# A helical minibinder against an Actinoplanes LTD domain

We begin with an 84-residue minibinder that lays its second and third helices across a set of strands and the neighboring loops of its target. That target is an LTD domain-containing protein from Actinoplanes, and the sequence we use may be just one domain of it.

Target: MKLRRILVTLAMTPAIVGLAAPAYAAAPAVTFTRIQYNSPGTDTRSNASLNAEWVRLTNNTTKAIQLKNWTVRDKSNHIFKFPAVTVPAKANLYLHTGKGTAYSGHIFWQSAAYIWNNTGDTATLKNTAGKTIDTCTWKSGSTPTNC

Starting design: QKEKELEKILKEFVEFLKSIKGLSEEEQDKAIEEYQKKNIKEIFELFAYIDRQMMKNPDDELLDSIFVKYLPLFIDALNEVAAQ

Predicted structure:
Amino acid sequence: MKLRRILVTLAMTPAIVGLAAPAYAAAPAVTFTRIQYNSPGTDTRSNASLNAEWVRLTNNTTKAIQLKNWTVRDKSNHIFKFPAVTVPAKANLYLHTGKGTAYSGHIFWQSAAYIWNNTGDTATLKNTAGKTIDTCTWKSGSTPTNC
Amino acid sequence: QKEKELEKILKEFVEFLKSIKGLSEEEQDKAIEEYQKKNIKEIFELFAYIDRQMMKNPDDELLDSIFVKYLPLFIDALNEVAAQ
């Protein structure tokens, strides 16, 4: 009886169960899900063109998440610090590069220049403690990239 | 239901896009911008609906084409309404 209990316990090691579980448990609460790093049309540096550049964040949880003092940054360390914004459960949040007034689901970097490099960049999301929560990396292309 | 109402808004927006198909790209963009300013609440709800559907079905080419092409014009319209 004791030996069979020991063998059953060892056979239930998490190596296989762990492989099945990480896909679910590894999803961060908030992730980048899509990035438009190349504004459509001519790069005019107009506010319209700057705002056609954006990152989409998704709250993957069943609870609203407050992002105040979280940060988004590019590979060159241009940093956006979130104002008091709450992302509802399972909702998206769009961070646009240019100037604008926040409206439900859309916030603005207020930048006078493009942030995201078309030939390659990494978007990095950090929490209030400075811990990296998620990243999204691309090389080149003109279409939005899914993360 | 809510999804039924949002599908109606999408259909109406698509019918509008069909109605301007013969115009130049510049004239189409202007017409779409003016449509969105007049219907900002409905268009906001439309883009939120498209987001949810694309999360479920990321390969939906029609919804993706509408979103990617027209989101910039929506953002311009949103900012102009907010500036009033």

From helix 2, the binder's F44 rests on target Y103, while its D51 forms a salt bridge with target R56, hydrogen bonds to Y94, and lies against N92 and Y94. Helix 3 supplies the rest. Its D64 pairs with target R34, its F67 and L71 meet target Y94, and L71 also touches target W54. Binder V68 sits on target P144, and binder I75 among target N51, H96, H106 and F108. Binder P72 and D76 lie against A52 and A48 of a short target helix. Finally, binder L78 meets target Y103, and binder N79 touches target F108 and hydrogen bonds to the backbone of K99.

Every structure we discuss, and every effect of a substitution, comes from computational prediction rather than measurement. Each variant is built on the working design, the best one so far, and is compared with it.

## Helix 2

Our first substitution is E to K at position 33, and it is predicted to improve binding. Neither side chain keeps up any contact with the target, but the pose shifts and binder M55 comes to lie against target N92. Reversing a surface charge may alter the binder's electrostatics or how its helices settle, though the contacts cannot tell us which. K33 enters the working design.

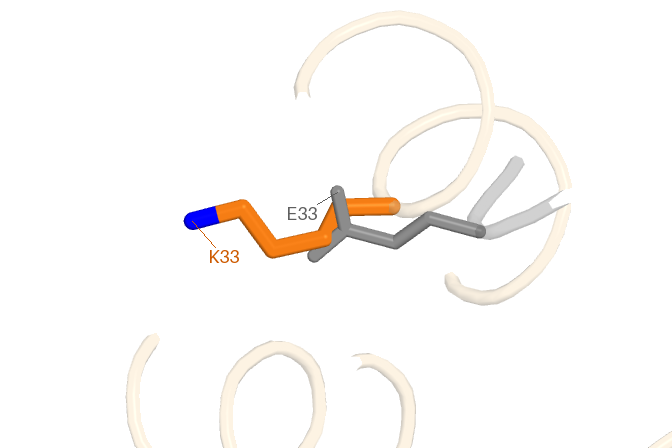
E to K at position 33, with no target residue near enough to draw; in all close-ups, the old side chain is gray, the new one orange and target residues blue. The close-ups each come from a single predicted structure, whose polar contacts are dashed; the text counts only contacts that most of the models share.

Next comes D to V at position 51, which is expected to hurt badly. In the working design, this aspartate nestles against target N92 and Y94 and hydrogen bonds to both. With valine, the binder has no reliable placement at all. Valine's side chain cannot form hydrogen bonds, so we probably lose a polar anchor. We keep the aspartate.

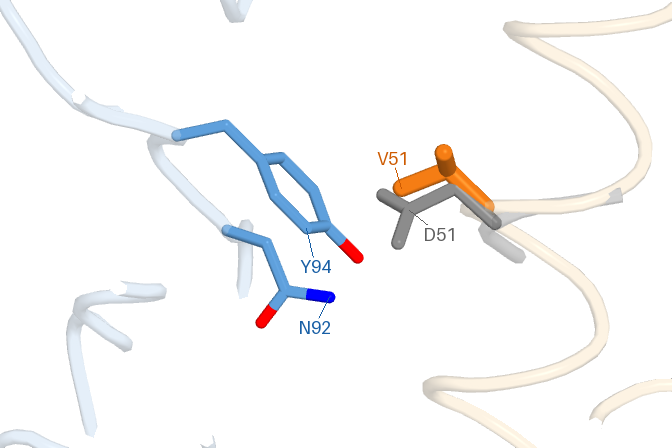
D to V at position 51, with the variant overlaid on the earlier design's pose beside target N92 and Y94.

One turn along, we try M to W at position 55. This variant is predicted to bind much more weakly. Methionine lies against target N92, whereas tryptophan leaves the position of the whole binder uncertain. A plausible reading is that a large, rigid ring cannot fit where a flexible chain does. Methionine stays.

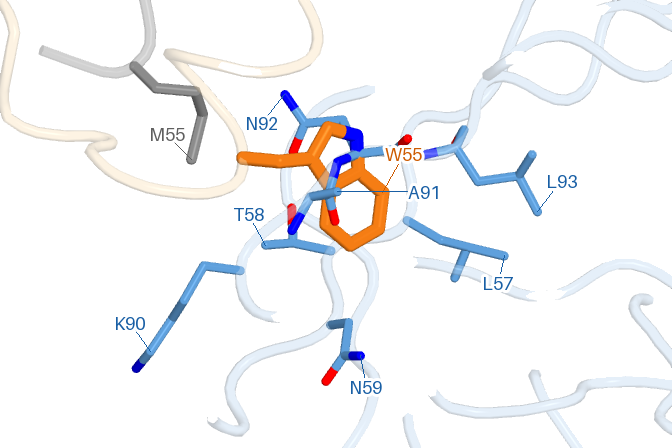
M to W at position 55, overlaid on the earlier design's pose, with target residues including T58, K90 and N92.

## Helix 3 near target R34

With D to E at position 64, binding is predicted to be severely impaired. Yet glutamate keeps the salt bridge to target R34, and binder D51 even regains its bridge to target R56. The extra methylene might make the pairing less comfortable, but the contacts do not explain the loss. Notice that preserving a charge and its partner is no guarantee. We stay with D64.

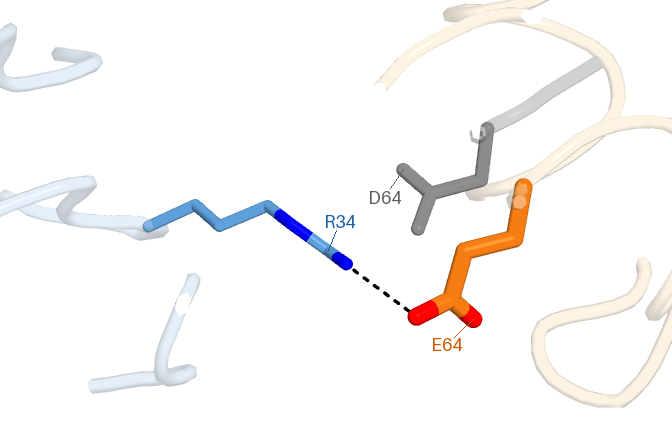
D to E at position 64, beside target R34.

Now take V to I at position 68, a variant predicted to bind more tightly. Valine touches only target P144, while isoleucine reaches R34 and W54 as well. The pose adjusts: binder L71 gains contact with target W54, binder I75 with target H106, and binder L78 makes a backbone hydrogen bond with target Y103. In exchange, binder F44 leaves target Y103 and binder L71 leaves target H106. The added carbon seems to fill spare room beside the tryptophan. We carry I68 forward along with K33.

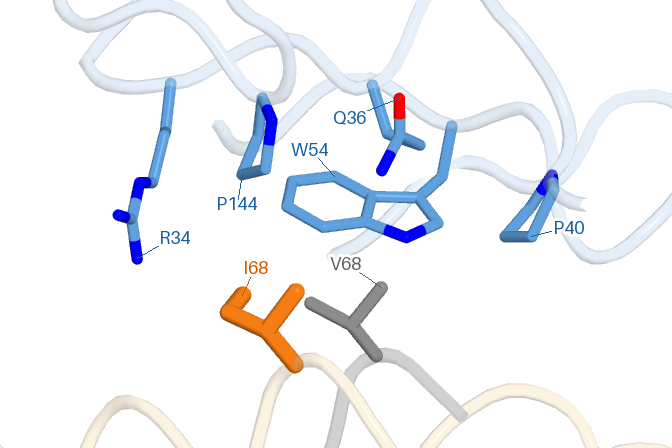
V to I at position 68, among target R34, Q36, P40, W54 and P144.

## A binder loop

For K to E at position 21, the prediction is essentially unchanged binding. This loop residue has no lasting contact with the target as either lysine or glutamate, which fits its indifference to charge. The working design keeps K21.

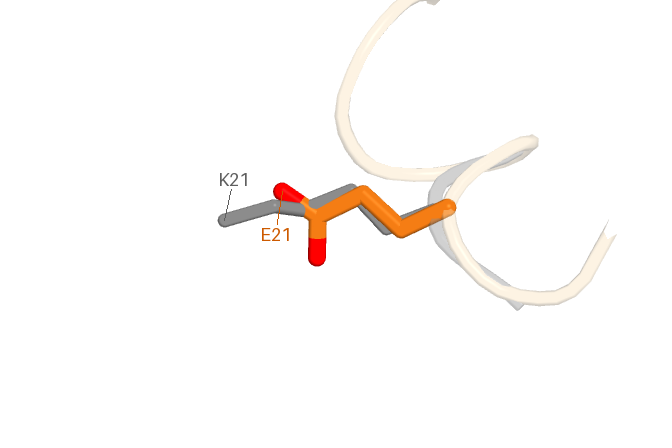
K to E at position 21, with no target residue close enough to be shown.

## Across the target's strands

We return to helix 2 for M to I at position 55, and the substitution is expected to hurt considerably. In the current pose, methionine only grazes target T58, K90 and N92. Isoleucine sits more firmly on N92, but binder I68 loses target W54, and binder L78 loses its backbone hydrogen bond with target Y103. Branching close to the backbone may nudge the binder out of its seat, so a local gain comes at a cost elsewhere. We leave M55 alone.

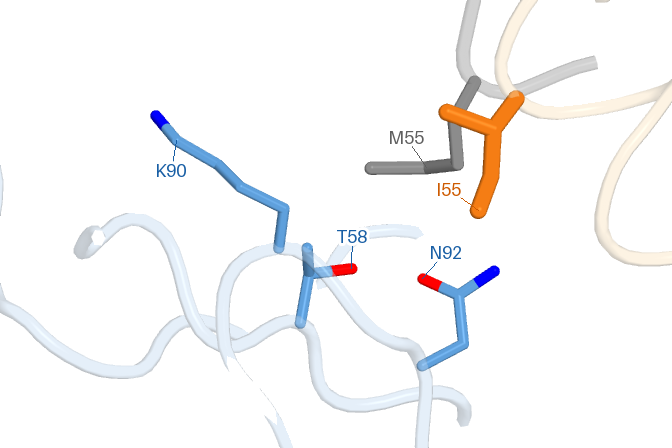
M to I at position 55, facing target T58, K90 and N92.

On helix 3, I to A at position 75 is predicted to impair binding sharply. Isoleucine fills the space among target N51, H96, H106 and F108, whereas alanine merely brushes Y103. The pose shifts, bringing binder F44 onto target Y103 and binder N79 onto target G100. Meanwhile, binder I68 and L71 both come off target W54, and L78's backbone hydrogen bond disappears. We infer that nonpolar bulk among these rings helps seat the whole helix, and I75 is retained.

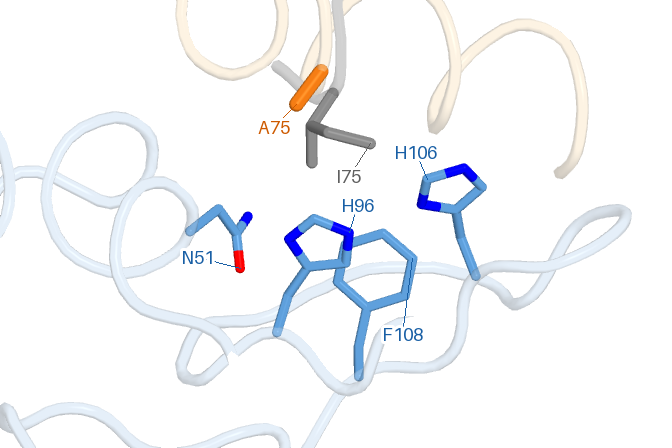
I to A at position 75, surrounded by target N51, H96, H106 and F108.

What about M to H at position 55? The variant is predicted to bind far more weakly. Of methionine's light contacts, histidine keeps only a faint one with target N92. Binder F44 gains target Y103, but binder I68 and L71 lose target W54, and binder I75 loses target H106. Tryptophan, isoleucine and histidine are all branched or ringed near the backbone, which suggests that this spot suits methionine for its slenderness and flexibility. It remains in place.

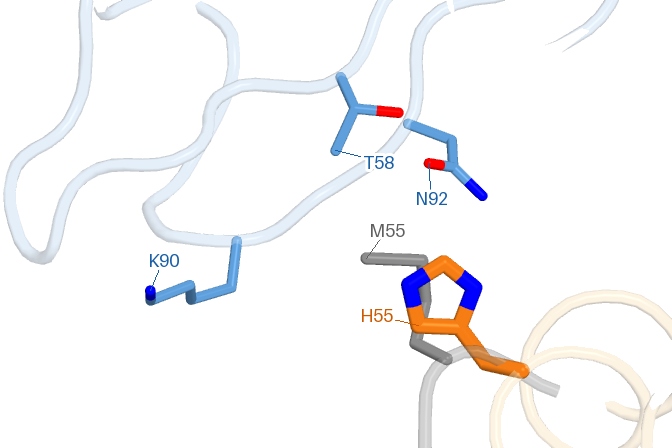
M to H at position 55, near target T58, K90 and N92.

## Helix 3 beside the target's helix and loops

We turn to F to L at position 74, which is expected to help. Phenylalanine only skims target H106, and leucine has no persistent target contact. The visible gain is on helix 2, where binder F44 now lies against target Y103 and H106, although binder L78 gives up its backbone hydrogen bond. Perhaps the smaller side chain lets F44 settle closer to the target. L74 joins K33 and I68 in the working design.

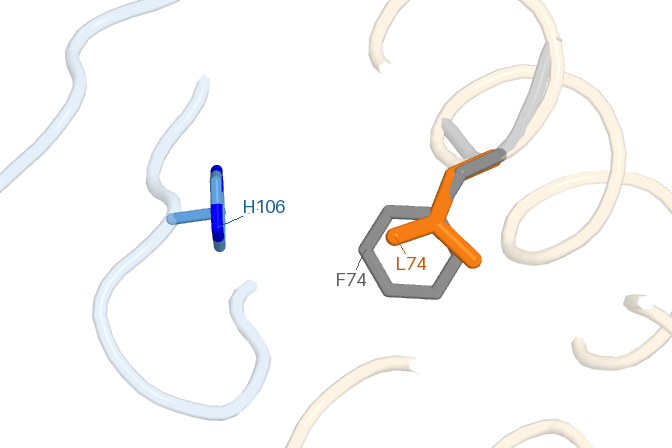
F to L at position 74, next to target H106.

The substitution P to E at position 72 is predicted to weaken binding greatly. Proline rests on target A52, while glutamate finds no stable partner and the binder adopts a different pose. A compact, nonpolar ring likely suits that small alanine surface better than a long, charged chain. Proline may also shape helix 3 in a way this fit depends on. We hold on to P72.

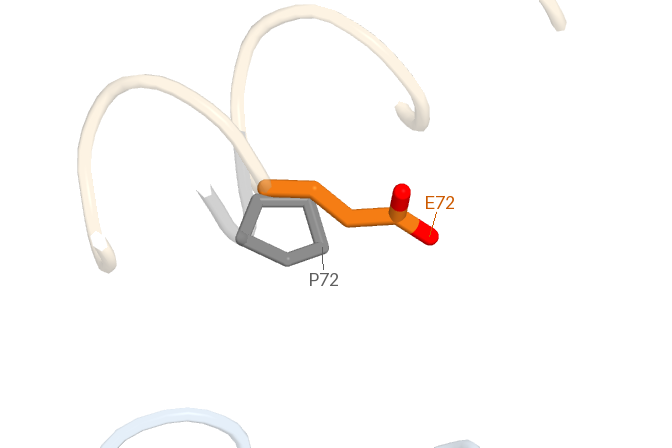
P to E at position 72, with the old binder overlaid on the new pose and no target residue near enough to draw.

With D to E at position 76, predicted binding hardly moves. Both acids lie against target A48, and neither makes a salt bridge with the target. Side-chain length apparently matters little for this simple contact, in contrast to position 64. D76 stays.

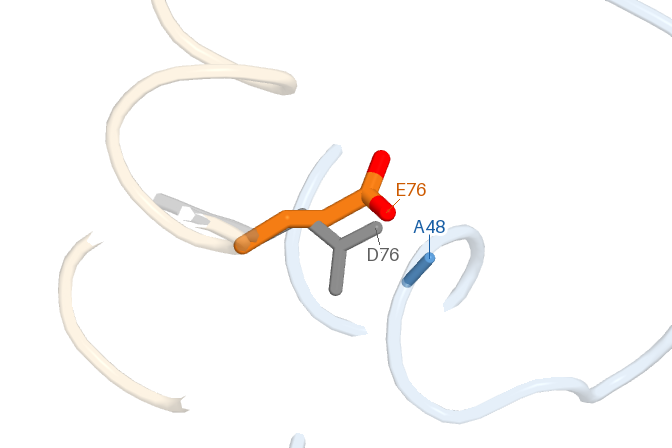
D to E at position 76, beside target A48.

Then we have N to H at position 79, expected neither to help nor to hurt appreciably. Asparagine hydrogen bonds to the backbone of target K99, whereas histidine only lightly touches target N47 and K99. That hydrogen bond may be worth little, since water can compete for it at the edge of an interface. The working design retains N79.

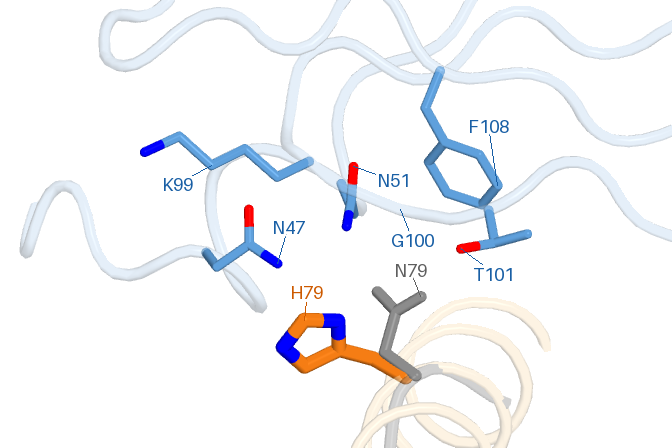
N to H at position 79, with target N47, N51, K99, G100, T101 and F108.

## Around target W54 and Y94

Consider L to A at position 71. Here the binder is predicted to bind much more weakly. Leucine lies on target W54, and alanine makes no steady contact with the target. As the pose shifts, binder F67 moves onto W54 and binder L78 onto target H106, but binder I68 loses target R34 and W54, and binder P72 loses target A52. The neighbors apparently cannot make up for the missing nonpolar bulk, so we keep leucine.

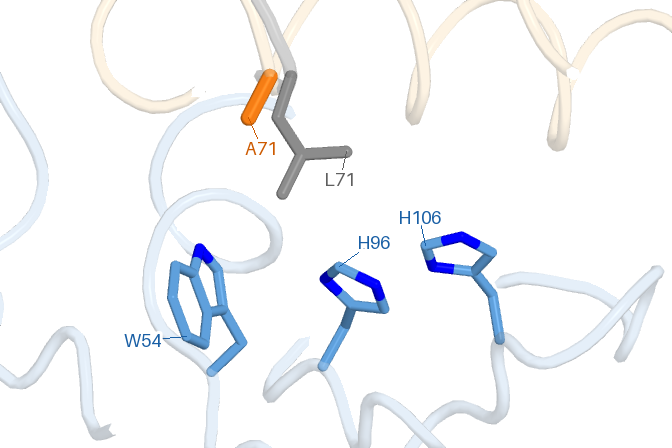
L to A at position 71, near target W54, H96 and H106.

Back on helix 2, D to T at position 51 is predicted to impair binding severely. Aspartate now bridges to target R56 as well as contacting and hydrogen bonding to target N92 and Y94. Threonine, like valine, yields no trustworthy pose. A hydroxyl seems a poor stand-in for the carboxylate, though both replacements also branch near the backbone, so we cannot separate charge from shape. D51 remains.

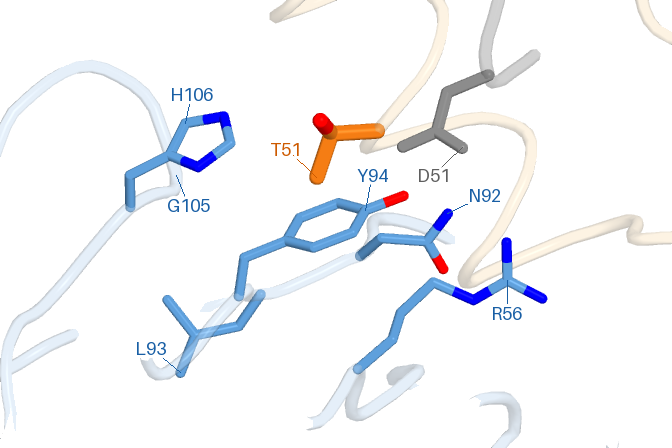
D to T at position 51, overlaid on the earlier design's pose, with target residues including R56, N92 and Y94.

For L to P at position 71, we again expect a large loss of binding. Leucine's contact with target W54 gives way to a complex with no dependable arrangement. Like alanine, proline lacks leucine's reach, and placing it directly before binder P72 probably distorts the helix too. L71 is kept.

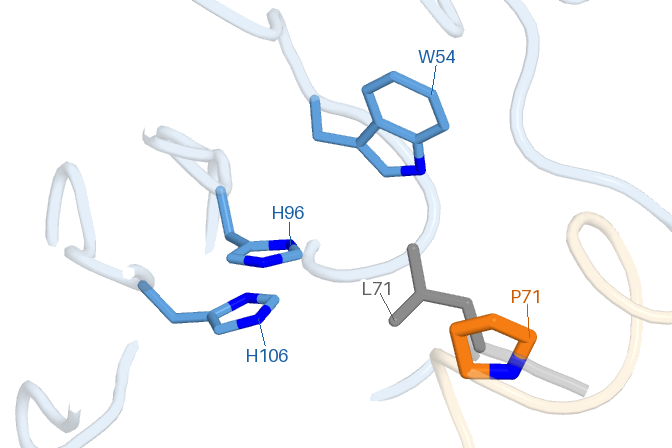
L to P at position 71, shown with target W54, H96 and H106.

## What this target wants

The best design overall carries E to K at position 33, V to I at position 68 and F to L at position 74. It is predicted to bind much more tightly than the starting design, with a confidently modelled interface.

Final design: QKEKELEKILKEFVEFLKSIKGLSEEEQDKAIKEYQKKNIKEIFELFAYIDRQMMKNPDDELLDSIFIKYLPLLIDALNEVAAQ

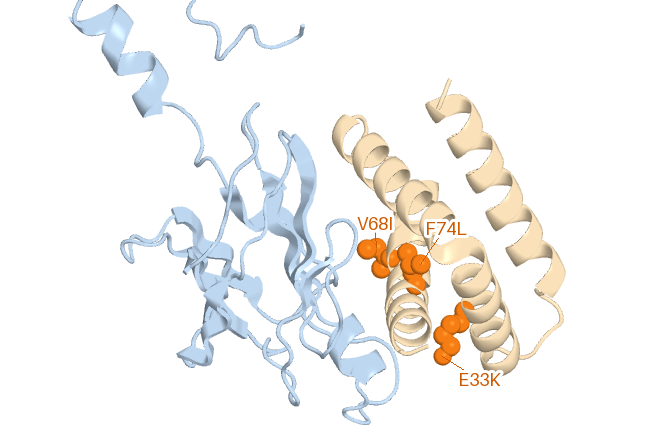
The whole final complex, with the target pale blue, the binder pale orange and the side chains that differ from the start as orange spheres.

The predictions favor a nonpolar ridge along binder helix 3: isoleucine at 68 against target R34, W54 and P144, leucine at 71 on W54, proline at 72 on A52, and isoleucine at 75 among N51, H96, H106 and F108. The binder's F44, F67 and L78 add contacts with target aromatic rings, though we have not varied them.

They also favor short acids at two binder positions, with D51 meeting target R56, N92 and Y94, and D64 meeting target R34. Flexible methionine is preferred at 55. Lysine at 33 and leucine at 74 appear to help indirectly, while binder positions 21, 76 and 79 tolerate the substitutions we tried.

What the predictions advise against is trimming the ridge at 71 or 75, putting proline at 71 or glutamate at 72, trading the carboxylate at 51 for a neutral branched side chain, lengthening the acid at 64, and crowding position 55 with a branch or a ring.